Our target is a lactococcin 972 family bacteriocin from Streptomyces, possibly just one domain of it.

Target sequence: MVAINIDGSSPVRPLTVKDVGGGTWSYGTTLSGTTKTCYSNYIHQSKEHSATAKMADYSKKVTEVAGVWANAKVGASPGSTCYTYWATY

Starting design, a minibinder: SDDEVELQVVSDGISLKLKMTKKQHVDLARGAKDDDDFAAKLKAFAKAQGDEANVKAVEAMDMADVWEIFKDEADDIEKSMS

Folding the sequences together gives this model.
Amino acid sequence: MVAINIDGSSPVRPLTVKDVGGGTWSYGTTLSGTTKTCYSNYIHQSKEHSATAKMADYSKKVTEVAGVWANAKVGASPGSTCYTYWATY
Amino acid sequence: SDDEVELQVVSDGISLKLKMTKKQHVDLARGAKDDDDFAAKLKAFAKAQGDEANVKAVEAMDMADVWEIFKDEADDIEKSMS
């Protein structure tokens, strides 16, 4: 499913949502003014898991138990490269 | 079998998706001498799996950044080992 966010301060874009690794991953970037946001959200119903967003010198990792969304985001300048990842354990 | 870790990294539309034992992950992260060595070892792992998409991903992504990701994950993975 493609969801279009029209209530944001950034240009409209499809959300990237994938069923991967036995869980659900929502990830991507948004641009609002001069700030690029890098986000990674992951949930796995039966395994401990994490989601991480890393961009420029900023990194946020969230680790959660089964059944709880791990939500991570960081912001930096628009020229920065966004790395998003999930892991299961 | 519960000693495996699965990880996917995406940057600029390039995806690196790996499933390996926790020991394999920790050994790759901590056994590399520099980012070129890490890249060579990760590429060899991908080739051994027959995974051409991951081979191309290793060639295209910044391996200094991916190595840092692997090292940060290794600390948590090691704690999860039984």

Everything you are about to hear, the structures as well as the verdicts on binding, comes out of a computer model; nothing here has been measured at the bench.

## Trial 1: V9->F

We begin on the binder's first strand, with the mutation V9->F. Note: it is expected to weaken the complex with the target, and by a wide margin, so the starting design stays the working design. V9 rests against the target's Y85, and F9 still does. Around it, the binder's D65 picks up a salt bridge with the target's K54 and E73 touches K61, while I69 loses its contact with Y83. Those gains evidently don't pay for the change. My inference is that the large aromatic ring is too big for a spot that valine fills comfortably.

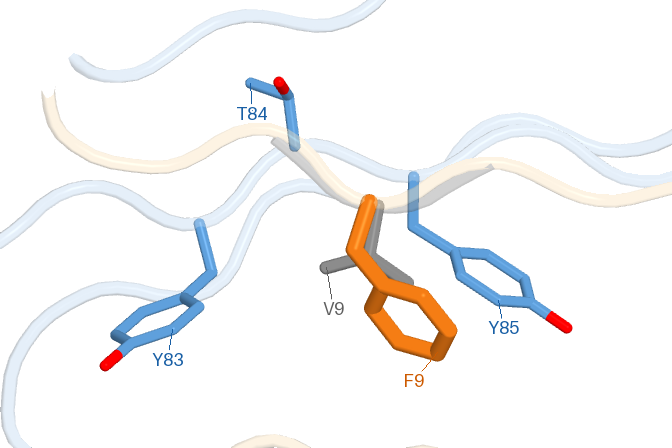
V9->F in close-up, with the old side chain in gray, the new one in orange and the target's Y83, T84 and Y85 in blue. Each close-up shows one of several predicted models, with close polar atoms joined by dashes; the text counts only contacts that most of the models share.

## Trial 2: E73->W

Now to helix 4, the other half of the binding surface, and the mutation E73->W. Think of it as a major downgrade to predicted binding; the working design is unchanged. E73 does several jobs at once: a salt bridge with the target's K61, a hydrogen bond to Y89 and contact with Y85. W73 keeps Y85 and adds A87, but it carries no charge, so the salt bridge goes, and the bond to Y89 goes too. The neighboring D76 gains a hydrogen bond to Y89, which isn't enough. The likely reason is that a lysine on the target wants a negative partner, and tryptophan can't be one.

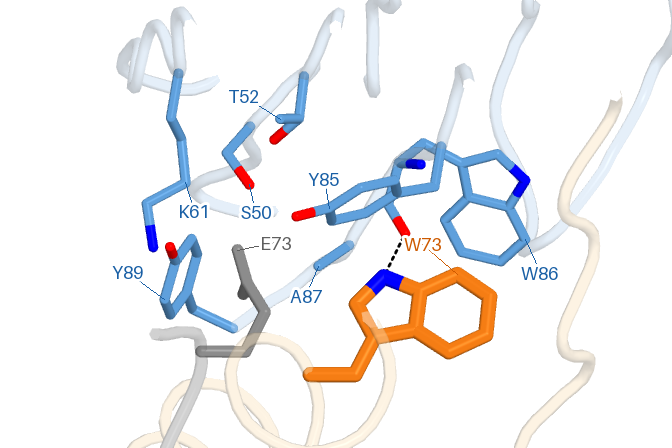
E73->W in close-up, with the target's S50, T52, K61, Y85, W86, A87 and Y89.

## Trial 3: V9->T

Back to strand 1 and the same valine, this time with the mutation V9->T. What is modeled in this case appears to impair binding to the target severely, and the working design keeps its valine. Threonine is close to valine in size but swaps a methyl group for a hydroxyl. T9 loses the contact with Y85 and only grazes Y83 and T84. Farther off, the binder's V5 and I77 both come away from Y89. Set beside the phenylalanine trial, this suggests that position 9 wants a side chain that is both modest in size and fully greasy.

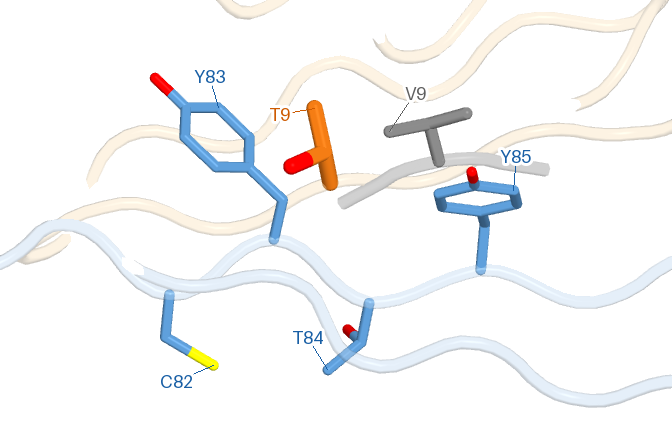
V9->T in close-up, with the target's C82, Y83, T84 and Y85.

## Trial 4: E4->K

Near the start of the same strand comes the mutation E4->K, a full reversal of charge. For binding to the target, it is predicted to be neutral, so the working design stands as it was. E4 comes only faintly near the target's T88 and Y89, and K4 does the same. The inference is simple: with so little contact before or after, the side chain's charge has little to act on.

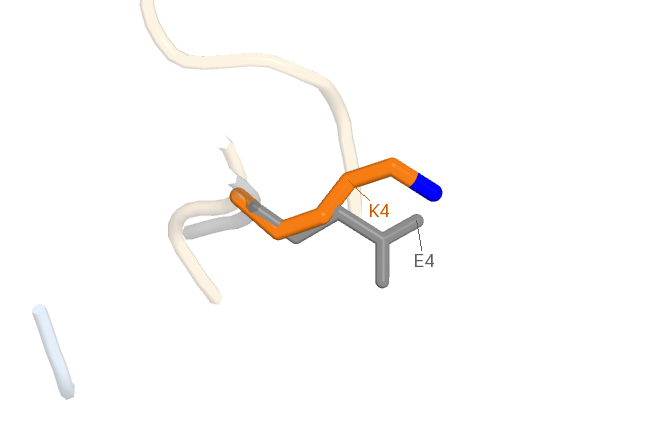
E4->K in close-up, where no target residue is close enough to be drawn.

## Trial 5: S11->F

At the far end of strand 1 we try the mutation S11->F. Note: it is expected to weaken the complex with the target greatly, and the serine stays in the working design. S11 uses its side chain to hydrogen-bond to the backbone of the target's C82, and it also touches Y83. F11 keeps Y83 and reaches T81, but it cannot make that hydrogen bond, and the binder's I69 loses its own contact with Y83. Two things change together here, a lost polar contact and a lot of added bulk. This trial alone can't tell us which one matters.

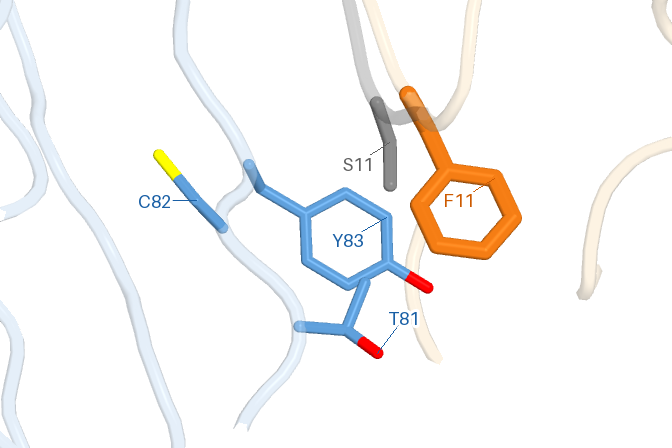
S11->F in close-up, with the target's T81, C82 and Y83.

## Trial 6: E73->K

We return to the glutamate on helix 4 with the mutation E73->K. Think of it as another large downgrade to predicted binding; the working design holds on to E73. Remember what the glutamate faces: the target's K61, with Y85 and Y89 close by. With K73 in place, the model no longer settles on an arrangement it trusts, so there are no new contacts to interpret. Still, a reasonable inference is that putting a positive charge where a salt bridge to a lysine used to be replaces attraction with repulsion.

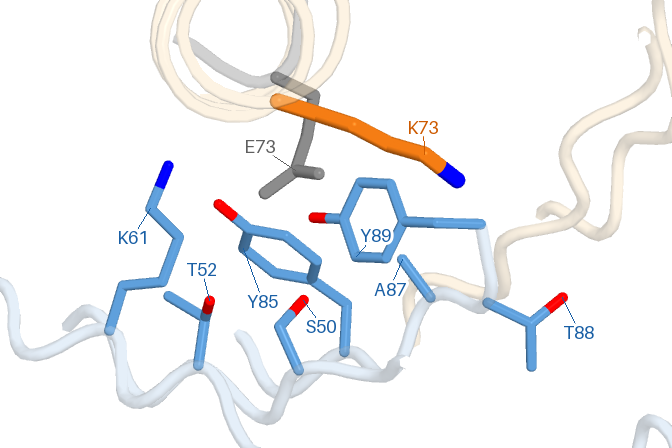
E73->K in close-up, with the target's S50, T52, K61, Y85, A87, T88 and Y89.

## Trial 7: I69->F

One turn earlier on helix 4 sits I69, and the mutation is I69->F. What is modeled here appears to impair binding to the target badly, so the isoleucine stays. I69 nestles among the target's K54, Y83 and Y85. F69 holds on to Y85 only. The damage spreads, too: the binder's V5 lets go of Y89, and both L7 and E73 let go of Y85. I'd infer that the flat, wider ring doesn't fit between the helix and the target's strands as the isoleucine does.

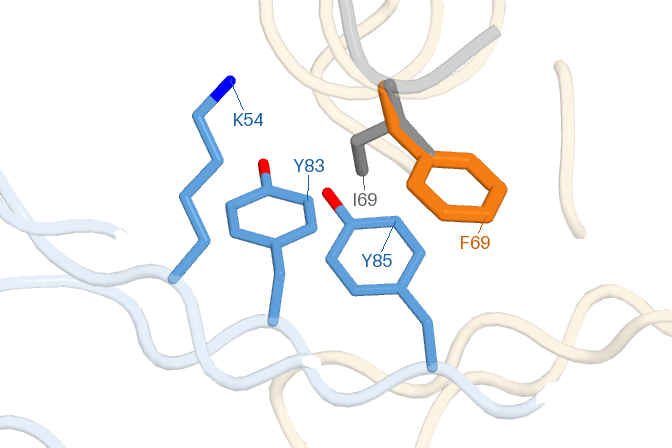
I69->F in close-up, with the target's K54, Y83 and Y85.

## Trial 8: D65->P

Close to the start of helix 4 we have the mutation D65->P. For binding to the target, it is predicted to be beneficial, and it is carried forward: the working design now has P65. D65 gives a hydrogen bond to the target's Y83 and touches it as well. P65 gives up that bond but contacts both Y83 and K54. Nearby, the backbone of the binder's D62 now hydrogen-bonds to Y83, V66 touches Y83 and L7 reaches A87, though I69 loses Y83. Proline is generally well tolerated in the first turn of a helix, and its stiffness may help hold this end in place.

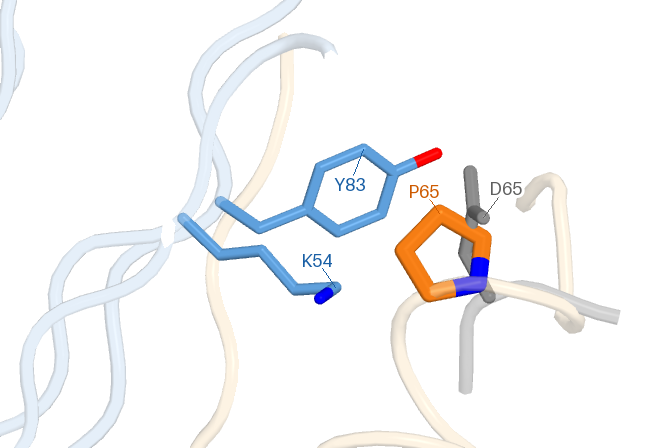
D65->P in close-up, with the target's K54 and Y83.

## Trial 9: P65->L

We stay at that position, now with the mutation P65->L. Note: it is expected to weaken the complex with the target by a large margin, so the working design keeps its proline. L65 touches the same two target residues, K54 and Y83, and the binder's E68 even gains a salt bridge with K54. On the other side of the ledger, L7 loses Y85 and V66 loses Y83. Since the direct contacts match, greasiness alone doesn't explain the proline's advantage. Its rigidity is a plausible reason, but the contacts can't prove it.

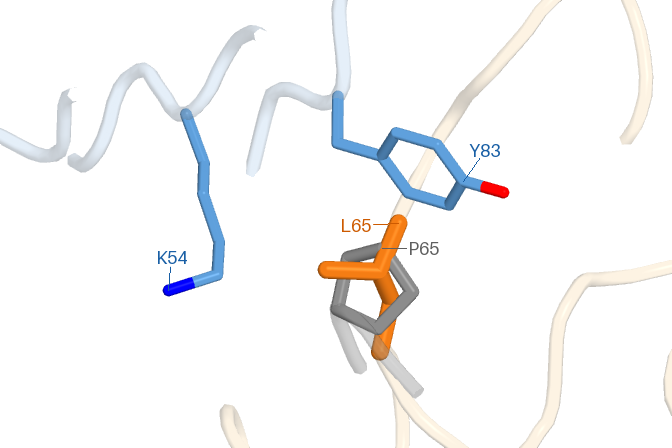
P65->L in close-up, with the target's K54 and Y83.

## Trial 10: E6->Y

On strand 1 again, the mutation is E6->Y. Think of it as a downgrade to predicted binding, and the working design keeps E6. The glutamate's side chain lies against the target's W86, and its backbone pairs with the backbone of T88. Y6 still meets W86, but the whole binder shifts in the model and the backbone pairing with T88 is gone. H25 picks up a hydrogen bond to Y85, while L7 loses A87. An aromatic residue beside a tryptophan sounds attractive, yet the larger side chain may not fit without disturbing the strand.

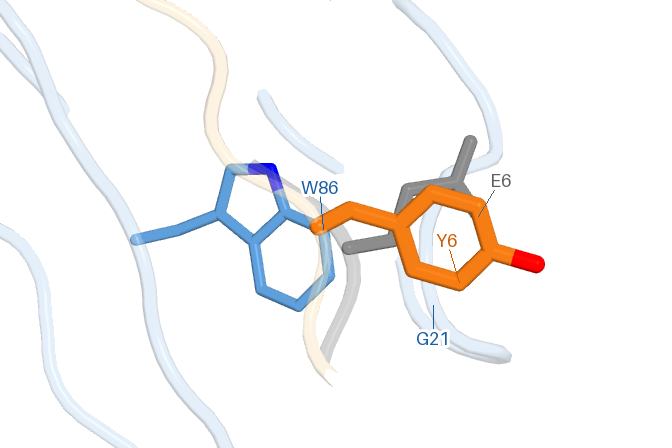
E6->Y in close-up, with the old binder laid onto the new pose and the target's G21 and W86 shown.

## Trial 11: S11->A

Here is position 11 once more, with the mutation S11->A. What is modeled in this case appears to enhance binding to the target, and the working design now carries A11 alongside P65. The alanine loses the serine's hydrogen bond to the backbone of C82 and keeps the contact with Y83. So that hydrogen bond is not essential in the model, which makes bulk the likelier problem with phenylalanine. A possible reason for the gain is that a small nonpolar side chain avoids the cost of stripping water from a hydroxyl.

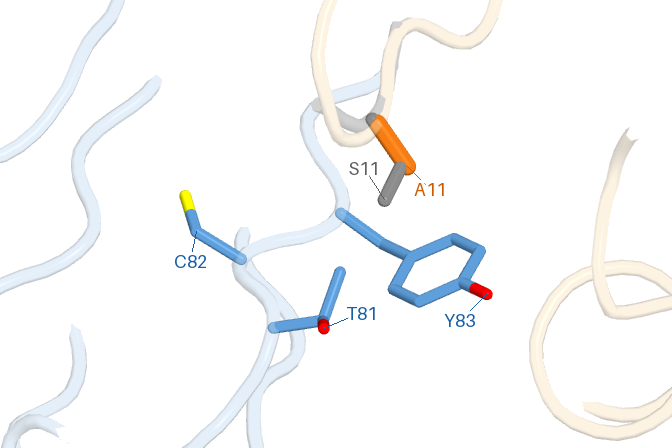
S11->A in close-up, with the target's T81, C82 and Y83.

## Trial 12: L7->V

Still on strand 1, we make the mutation L7->V. For binding to the target, it is predicted to be neutral, and the working design keeps its leucine. L7 touches the target's Y85 and A87, and so does V7. Both side chains are nonpolar and they differ only modestly in size, which probably explains why the model sees little to choose between them.

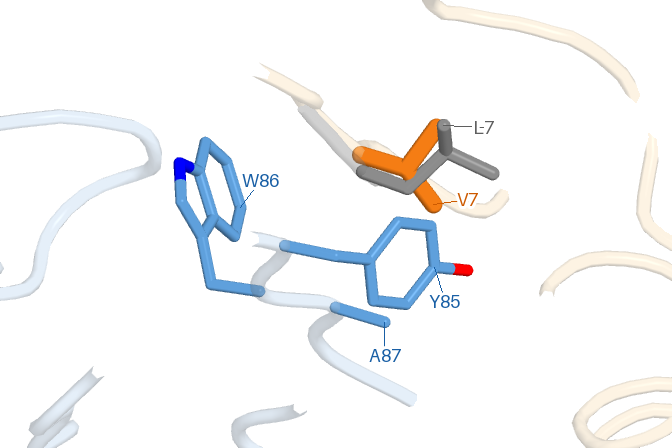
L7->V in close-up, with the target's Y85, W86 and A87.

## Trial 13: A11->I

Now the new alanine is tested with the mutation A11->I. Note: it is expected to weaken the complex with the target, so A11 stays. I11 still contacts Y83, but the pose shifts. E6 and Q8 lose their backbone pairings with T88 and W86, and L7 loses A87. In exchange, H25 hydrogen-bonds to Y85, and D76 and S80 touch Y89. The isoleucine is as greasy as one could ask, so size again looks like the issue, in line with phenylalanine's poor showing here.

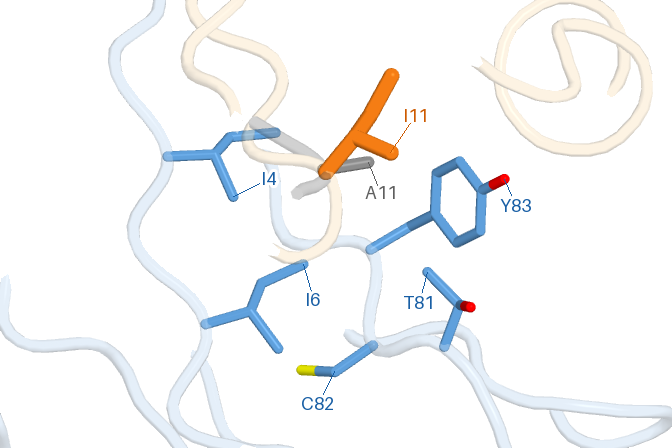
A11->I in close-up, with the target's I4, I6, T81, C82 and Y83.

## Trial 14: K17->H

Over on strand 2, the mutation is K17->H. Think of it as a neutral edit for predicted binding; the working design keeps the lysine. K17 comes only lightly near the target's G21 and W86. H17 makes a firmer contact with W86, and the binder's V9 touches Y85. Even so, the prediction hardly moves. Perhaps this edge contributes little, but the contacts themselves don't explain why the additions count for nothing.

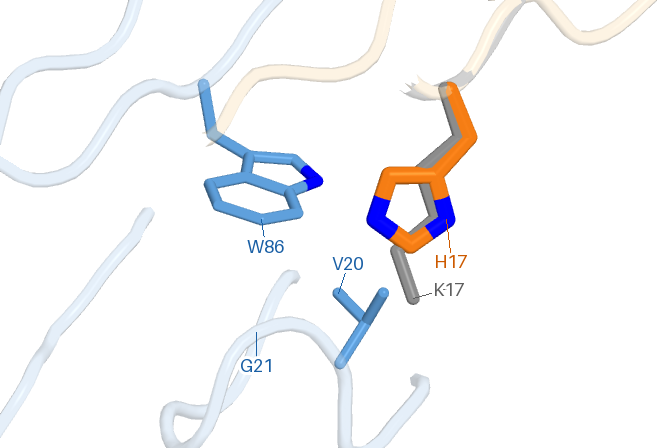
K17->H in close-up, with the target's V20, G21 and W86.

## Trial 15: E68->D

Back on helix 4, we shorten an acid with the mutation E68->D. What is modeled appears to leave binding to the target unaffected, and E68 remains in the working design. The glutamate contacts the target's K54; the aspartate does too, and gains a salt bridge with it. The negative charge is the same in both, which may be why the outcome is flat. An extra salt bridge in a model is no guarantee of a better prediction.

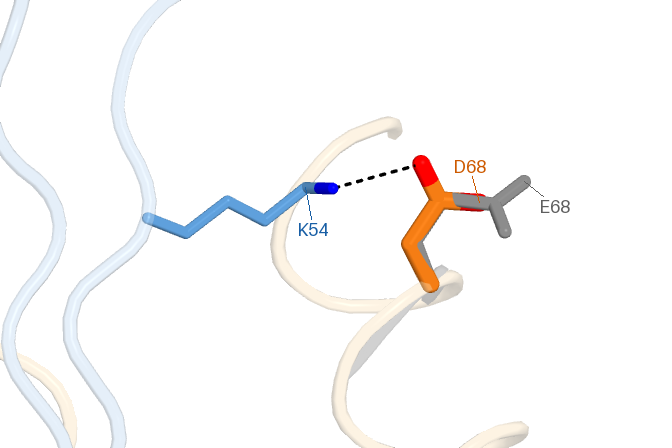
E68->D in close-up, with the target's K54.

## Trial 16: I77->V

Toward the end of helix 4 comes the mutation I77->V. For binding to the target, it is predicted to be beneficial, and V77 joins the working design. Both side chains touch the target's Y89. The differences lie next door: E73 gains a hydrogen bond to S50, and D76 gains one to T63 plus contact with Y89. A plausible inference is that the slightly smaller valine lets the helix settle closer, so its acids reach more partners.

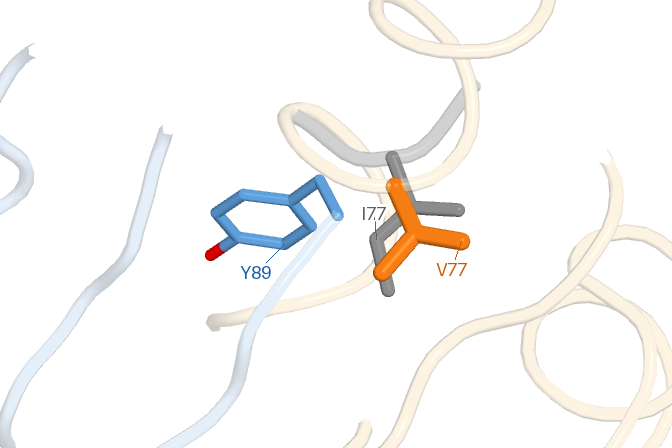
I77->V in close-up, with the target's Y89.

## Where we end up

The best design is the one from this last trial, carrying D65->P, S11->A and I77->V. It is predicted to bind far better than the start.

Final design: SDDEVELQVVADGISLKLKMTKKQHVDLARGAKDDDDFAAKLKAFAKAQGDEANVKAVEAMDMAPVWEIFKDEADDVEKSMS

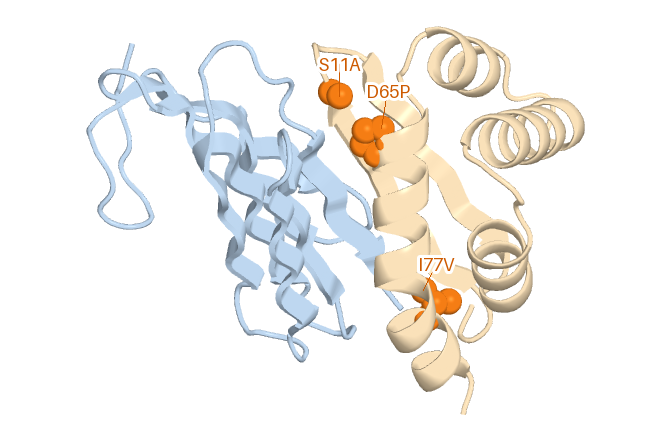
The whole final complex, with the target in pale blue, the binder in pale orange and the side chains that differ from the start as orange spheres.

## What this target wants from a binder

The predictions favor a two-part grip: a strand laid along the target's edge, and a helix beside it. On the strand, the backbones of E6, Q8 and V10 pair with T88, W86 and T84. Position 9 favors valine over both a bulky ring and a polar threonine. Position 7 accepts leucine or valine against Y85 and A87. Position 11 favors something tiny beside Y83: alanine does best, serine is workable, and isoleucine and phenylalanine both hurt.

On the helix, the predictions favor negative charge facing K61. E73 is the clearest case, since both tryptophan and lysine fail there; D76 makes a similar salt bridge, though it is never tested. I69 is favored over phenylalanine among T52, K54 and Y85. Proline suits position 65 better than aspartate or leucine, and valine edges out isoleucine at 77, against Y89.

What to avoid, then, is bulk at tight positions, and loss or reversal of charge opposite K61. Be wary, too, of counting contacts: some mutations add them and gain nothing, while S11->A loses a hydrogen bond and is still predicted to improve binding.